Designing a minibinder against the growth inhibitor PemK

The binder covers a patch of strands and loops on PemK from Actinomycetota, where basic side chains lie near an exposed phenylalanine and a glutamate.

Target sequence: MTTNSPRPFEVWRLEFVYEDQPKVSKVRPAIVAVVDHDKDTALVAKVTGHGPRPEFPGEVRIVDWQQAGLTKPSTARCSKTMTVPLAAFDNASRYGPLSKEDARAVEQALRDLGAIL

Starting binder, 73 residues: DEYEEMEIRIVVNGKSMIITVDKNKNVYVVSEIKSMDDAIAELRRMLREATSEREKRNVLRAIDIAYDYFVPY

Here is the predicted structure of the unmutated complex.
């Protein structure tokens, strides 16, 4: 029995492929936004190890990056989301949950972009 | 979906960086520029000077690729 199930607003180490750059993939941190148990998928958002950039929408600073288990100051790229099968989490590593304030900011940015309801 | 090829070339202090996305969506970066700050500053200048939506889109994509090139995660 596996109990390695992602929950919303947890940070996990996953292989991430960009919609606009599908041949660029890396294993990197991602934030779980929505878990769909009917489809066995999760919507995740990319995390990057740099500060937020003014040129891109949905760049949210992760203020409490250490609490989330990240190793350096990081940004949630809420404009860069991907739907992954839940099976992808079976062998993935979990960093940890976002702080409540960081989760709220990420949730709001995802909602503002229309990525979640 | 529809995909757009691009090539962006910058030169800073005689050193070049070329960012290419081909028709098969492969990304190539060839860079003599070692300073991320120098590369990003020049790409931002290019973005400010861009006049068409296609050019702006391509330069934005180049900025994003350059960050991925220089910054581990």
């Amino acid at each position: 029995m596996t109990t390695n199930s992602p929950r919303p607003f947890e940070v996990w180490r996953l292989e991430f492929v960009y919609e606009d750059q599908p041949k660029v993939s890396k294993v990197r941190p991602a934030i779980v936004a929505v878990v769909d148990h009917d489809k066995d998928t999760a919507l995740v958002a990319k995390v990057t190890g740099h500060g937020p950039r003014p040129e891109f929408p949905g760049e949210v600073r992760i203020v409490d990056w250490q609490q989330a288990g990240l190793t350096k100051p990081s940004t949630a790229r809420c404009s860069k989301t991907m739907t992954v099968p839940l099976a992808a989490f079976d062998n993935a590593s979990r960093y940890g949950p976002l702080s409540k304030e960081d989760a709220r900011a990420v949730e709001q940015a995802l909602r503002d972009l229309g990525a979640i309801l | 979906d529809e995909y757009e090829e691009m090539e962006i070339r910058i030169v800073v202090n005689g050193k070049s960086m070329i960012i290419t996305v081909d028709k098969n969506k492969n990304v190539y970066v060839v860079s003599e520029i070692k300073s991320m700050d120098d590369a990003i500053a020049e790409l931002r200048r290019m973005l400010r000077e861009a006049t068409s939506e296609r050019e702006k889109r391509n330069v934005l994509r180049a900025i994003d690729i350059a960050y991925d090139y220089f910054v581990p995660y």

All structures and binding changes here are computed predictions, not measurements. Mutations are always in the binder. Each variant is built on and compared with the current lead, initially the starting design, and its mutations are dropped unless it takes the lead.

1. Valine in place of Ile63, with phenylalanine in place of Ile65, is predicted to weaken binding greatly. In the lead, Ile63 on the second helix packs against target Phe56, while Ile65 has no steady contact. Shortening one may loosen that packing and enlarging the other may disturb the fold, but the variant has no reliable pose to inspect.

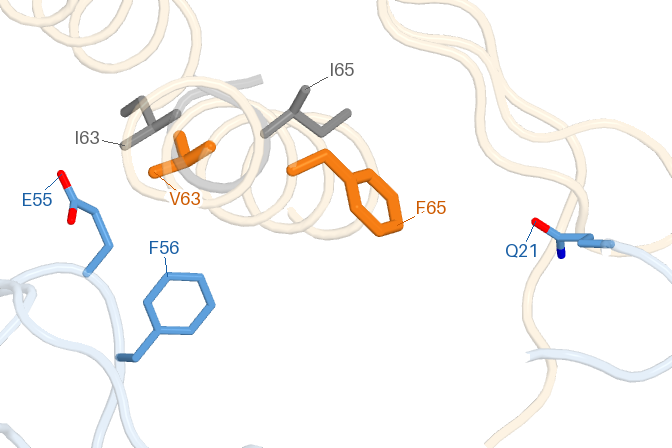
Valine at 63 and phenylalanine at 65 near target Gln21, Glu55 and Phe56, with old side chains gray, new ones orange and target residues blue. Only one of the repeated predictions is pictured each time, with dashes for its possible hydrogen bonds; the text follows the consensus of the predictions, so the two can differ.

2. With threonine in place of Ser16 and glutamate in place of Lys23, predicted affinity is far lower. Neither the strand position 16 nor the loop position 23 steadily touches the target in the lead, so contacts do not explain why the modelled complex becomes uncertain.

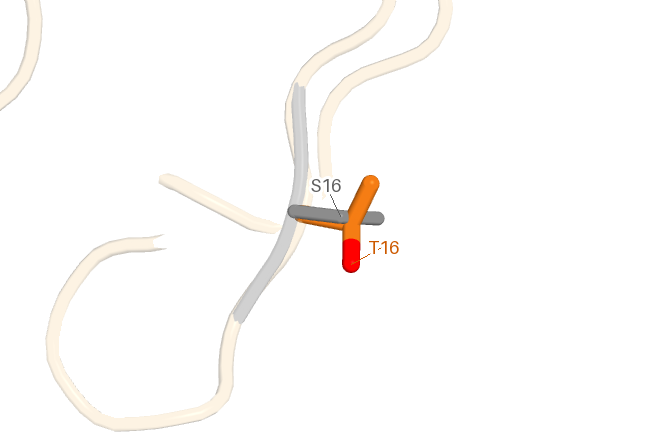
Threonine at 16, overlaid on the earlier pose, with no target residue close enough to draw.

3. Leucine in place of Lys25 and aspartate in place of Leu60 are expected to reduce affinity sharply, leaving no dependable pose. Lys25 only grazes target Pro22, whereas Leu60 packs against target Glu55 and Phe56. Putting a negative charge beside an acid and an aromatic ring is the likelier cause.

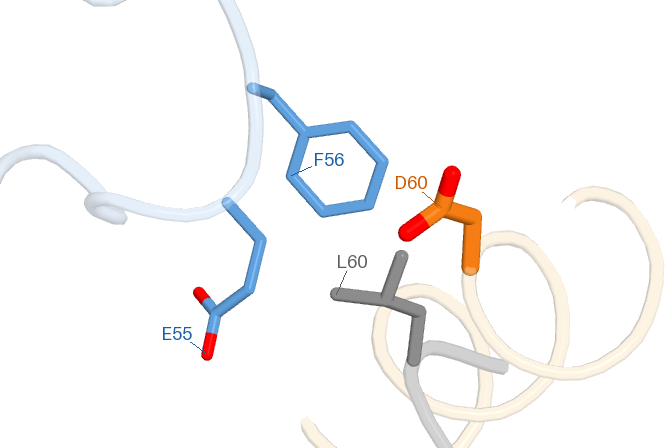
Aspartate at 60 with target Glu55 and Phe56.

4. Glycine in place of Asp64, phenylalanine in place of Tyr67 and tryptophan in place of Tyr73 are together predicted to be very harmful. Asp64 forms salt bridges with target Arg53 and Arg77, which glycine cannot make. Tyr67 lies against target His50 and Arg53. The terminal Tyr73 packs against target Pro29, Thr48, Gly49 and Lys72 and hydrogen-bonds to Ser74. Without a trustworthy pose, the three effects cannot be separated.

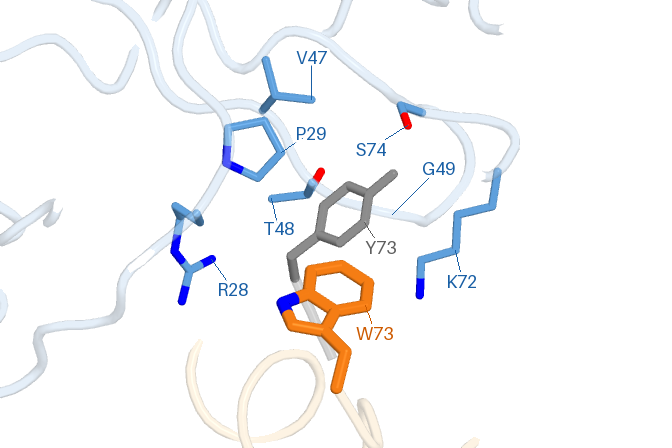
Tryptophan at 73, overlaid on the earlier pose, among target Pro29, Thr48, Gly49, Lys72 and Ser74.

5. Glycine in place of Lys25, arginine in place of Asn58 and glutamate in place of Asp68 leave predicted affinity about the same. Glu68 keeps the aspartate's salt bridges to target Arg28 and Lys46, but loses its packing on Tyr18 and hydrogen bond to the Lys26 backbone. Gly25 merely brushes the target, Arg58 has no steady partner, and binder Val71 and Tyr73 each lose a contact with target Gly49. Retaining the charge pairs may be what matters. The lead is unchanged.

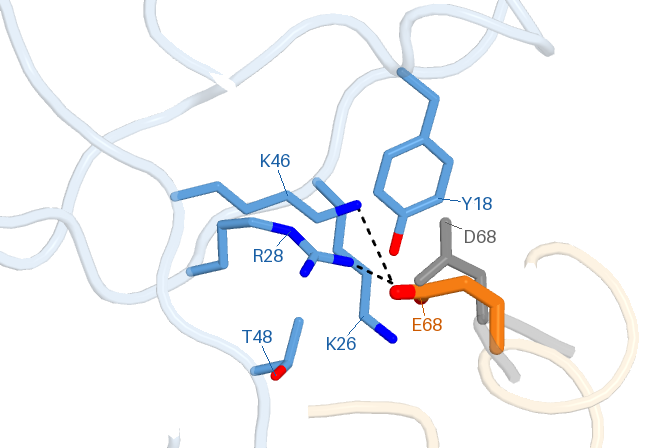
Glutamate at 68 with target Tyr18, Lys26, Arg28 and Lys46.

6. Arginine in place of Lys25, phenylalanine in place of Tyr67 and glutamate in place of Asp68 are predicted to strengthen binding. Arg25, on the third strand, packs against target Asp20, a complementary neighbor. Phe67 keeps the packing on target His50 and Arg53, suggesting that the hydroxyl is dispensable. Glu68 pairs with target Lys26 and Arg28, while Tyr73 loses its backbone hydrogen bond to target Gly49. The preceding variant also had Glu68, which hints that the other positions matter, although none is isolated. This becomes the current lead.

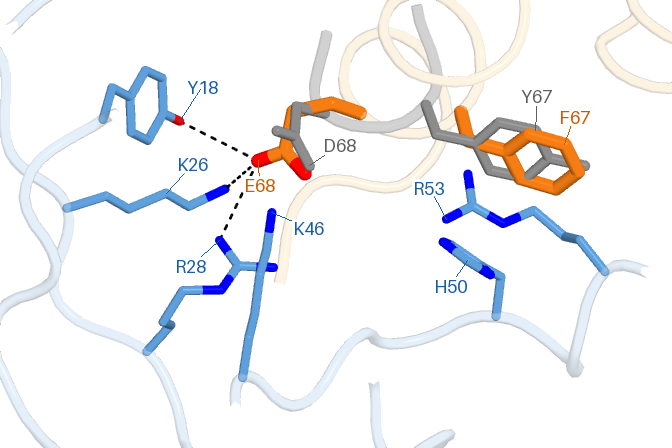
Glutamate at 68 and phenylalanine at 67 with target Lys26, Arg28, His50 and Arg53.

7. With arginine in place of Met46 and threonine in place of Val71, predicted affinity is higher. Position 46, on the first helix, has no steady target contact before or after. Thr71, in the terminal loop, retains the valine's packing on target His50 but not on Gly49. A similarly sized polar group may suit this site, though the contacts offer no clear reason for the gain. Both mutations join the current lead.

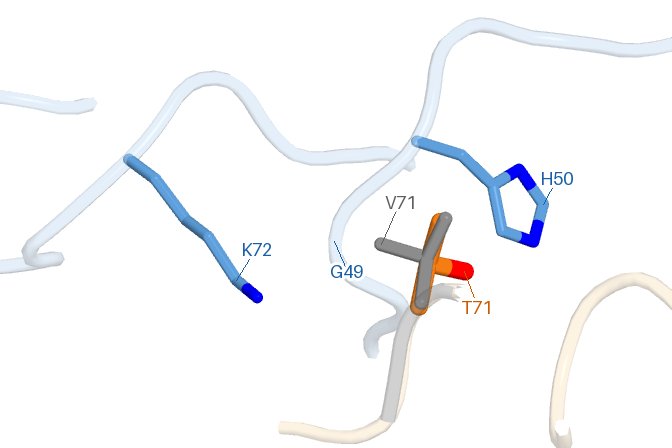
Threonine at 71 with target Gly49, His50 and Lys72.

8. Phenylalanine in place of Leu47, leucine in place of Ile63 and arginine in place of Tyr73 are expected to reduce affinity greatly. Leu47 only skims target Glu55, but Ile63 rests on target Phe56 and Tyr73 has extensive contacts. Trading that ring for a positive charge beside target Lys72 could explain why no credible pose remains, as could reshaping the other two side chains.

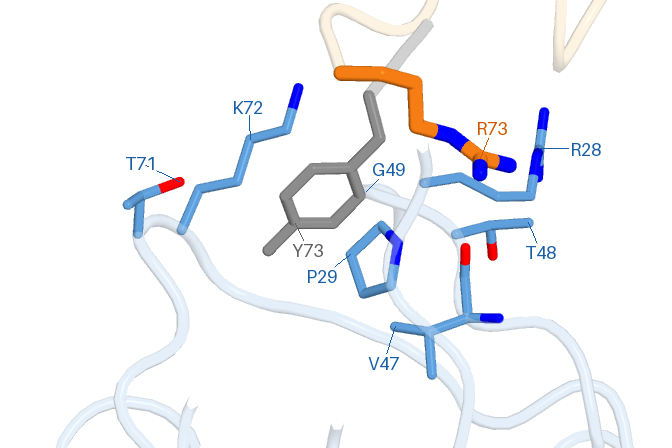
Arginine at 73, overlaid on the earlier pose, near target Arg28, Pro29, Thr48 and Lys72.

9. Methionine in place of Arg44, with leucine in place of Pro72, is predicted to be very harmful, and the binder's placement becomes uncertain. Methionine cannot reproduce the salt bridge from Arg44, on the first helix, to target Glu55. Binder Pro72 makes a backbone hydrogen bond with target Lys72, and its rigidity may help position Tyr73.

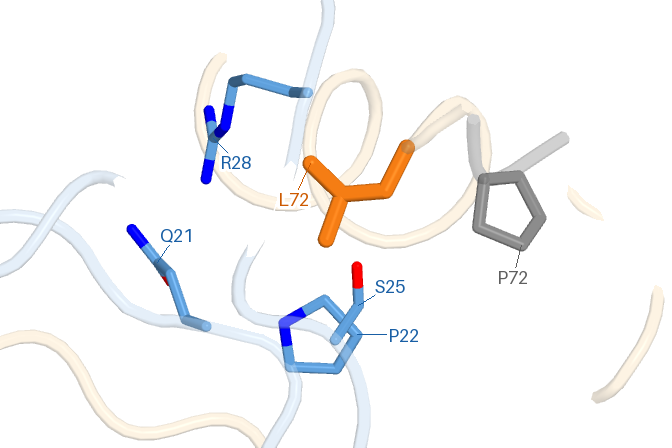
Leucine at 72 with target Gln21, Pro22, Ser25 and Arg28.

10. Predicted affinity falls steeply with tyrosine in place of Arg44 and isoleucine in place of Glu68. The original residues pair with target Glu55 and Arg28, respectively. Neither replacement is charged, so the loss of both salt bridges plausibly accounts for the lack of a settled pose.

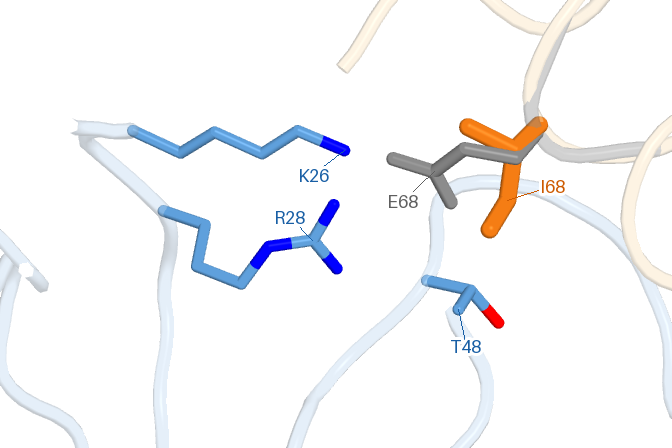
Isoleucine at 68, overlaid on the earlier pose, near target Lys26, Arg28 and Thr48.

11. Lysine in place of both Leu47 and Tyr73 is predicted to weaken binding severely, with no reliable complex. Lys47 might have paired with target Glu55, but flexible Lys73 seems a poor substitute for a ring packed against target Pro29 and Thr48, and it adds positive charge to a basic region.

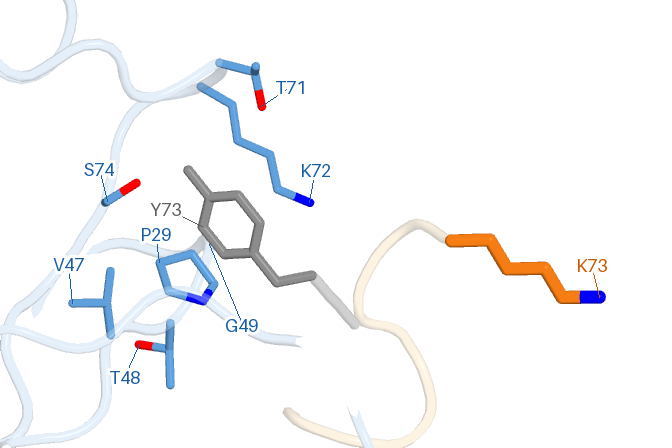
Lysine at 73, overlaid on the earlier pose, near target Pro29, Thr48, Lys72 and Ser74.

12. Tyrosine in place of Leu60, tryptophan in place of Phe67 and aspartate in place of Glu68 give a far lower predicted affinity. Larger rings may crowd target Phe56 and His50, and the shorter acid may pair less well with target Arg28. The pose is too uncertain to distinguish these possibilities.

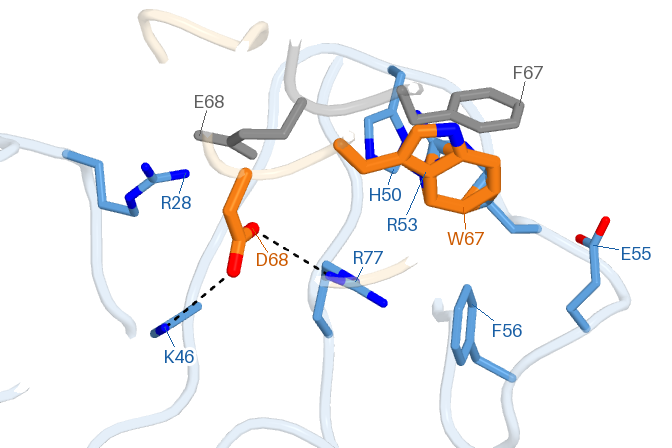
Aspartate at 68 and tryptophan at 67 with target Arg28, His50, Arg53 and Phe56.

13. Threonine in place of Ile18, aspartate in place of Ser35 and tyrosine in place of Phe67 are expected to reduce affinity. Tyr67 packs against target His50 and Arg53 just as phenylalanine does, and the other two positions stay away from the interface. The result fits a preference for phenylalanine, but could equally reflect effects on the binder's fold.

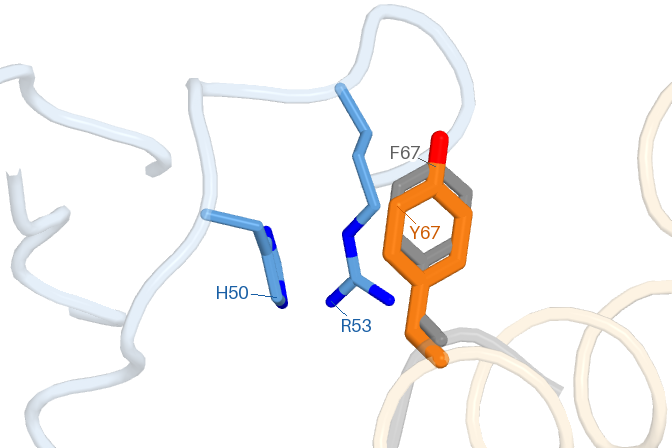
Tyrosine at 67 with target His50 and Arg53.

14. Tyrosine in place of Phe67, phenylalanine in place of Pro72 and tryptophan in place of Tyr73 are predicted to be highly harmful. No convincing pose survives. Tyr67 is compatible with docking in other designs, so suspicion falls on the tail, which loses both proline's rigidity and the hydroxyl available to target Ser74.

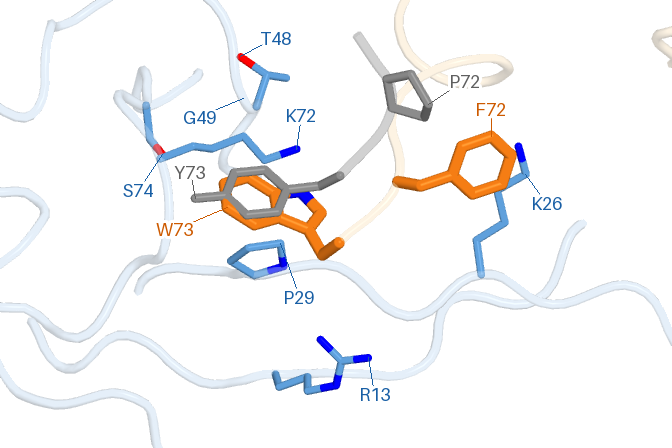
Tryptophan at 73 and phenylalanine at 72 with target Pro29, Thr48, Gly49, Lys72 and Ser74.

15. With tryptophan in place of Leu60, valine in place of Ile63 and phenylalanine in place of Asp64, predicted affinity is much lower and the pose unresolved. All three original residues pack against target Phe56. The mutations probably spoil that fit, and Phe64 cannot form salt bridges with target Arg53 and Arg77.

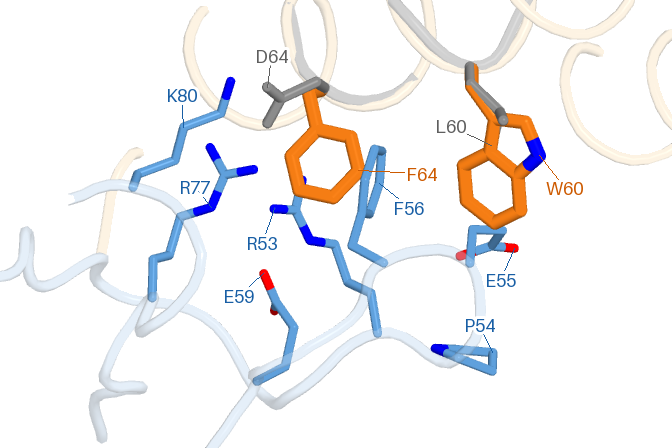
Phenylalanine at 64 and tryptophan at 60, overlaid on the earlier pose, near target Arg53, Glu55, Phe56 and Arg77.

16. Isoleucine in place of Leu47 and aspartate in place of Glu68 are predicted to weaken binding greatly. Ile47 loses the faint contact with target Glu55, and Asp68 only brushes target Lys26 and Arg28, losing the salt bridge to the latter. Aspartate does reach Arg28 in the starting design, so any need for the longer acid probably depends on context. The β-branched Ile47 may also unsettle its helix.

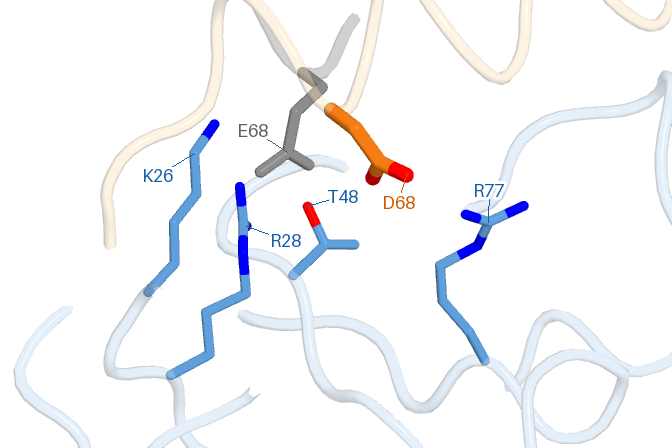
Aspartate at 68 with target Lys26, Arg28, Thr48 and Arg77.

The best design is variant 7, which carries Arg25, Arg46, Phe67, Glu68 and Thr71. Its predicted affinity is far higher than that of the start, and its interface is modelled with confidence.

Final sequence: DEYEEMEIRIVVNGKSMIITVDKNRNVYVVSEIKSMDDAIAELRRRLREATSEREKRNVLRAIDIAFEYFTPY

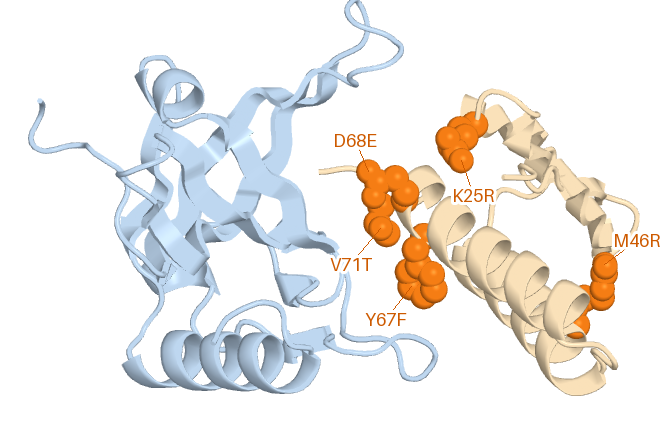
The final complex, with the target pale blue, the binder pale orange and side chains that differ from the start as orange spheres.

The predictions favor a binder that matches the target's charges around a small hydrophobic contact. Binder Leu60 and Ile63 supply aliphatic packing on target Phe56. Asp64 offers an acid to target Arg53 and Arg77, Glu68 another to target Arg28, and Arg44 a positive charge to target Glu55. Phe67 lays a ring against target His50 and Arg53, with the compact Thr71 also touching the histidine. Pro72 and Tyr73 anchor the tail, the tyrosine combining ring packing with a hydrogen bond to target Ser74.

Because every variant combines mutations, individual preferences remain inferences. The predictions argue against removing the salt bridges, placing charge or bulky rings at 60, reshaping Ile63, or replacing the terminal proline and tyrosine. Even positions away from the interface cannot be assumed free to change.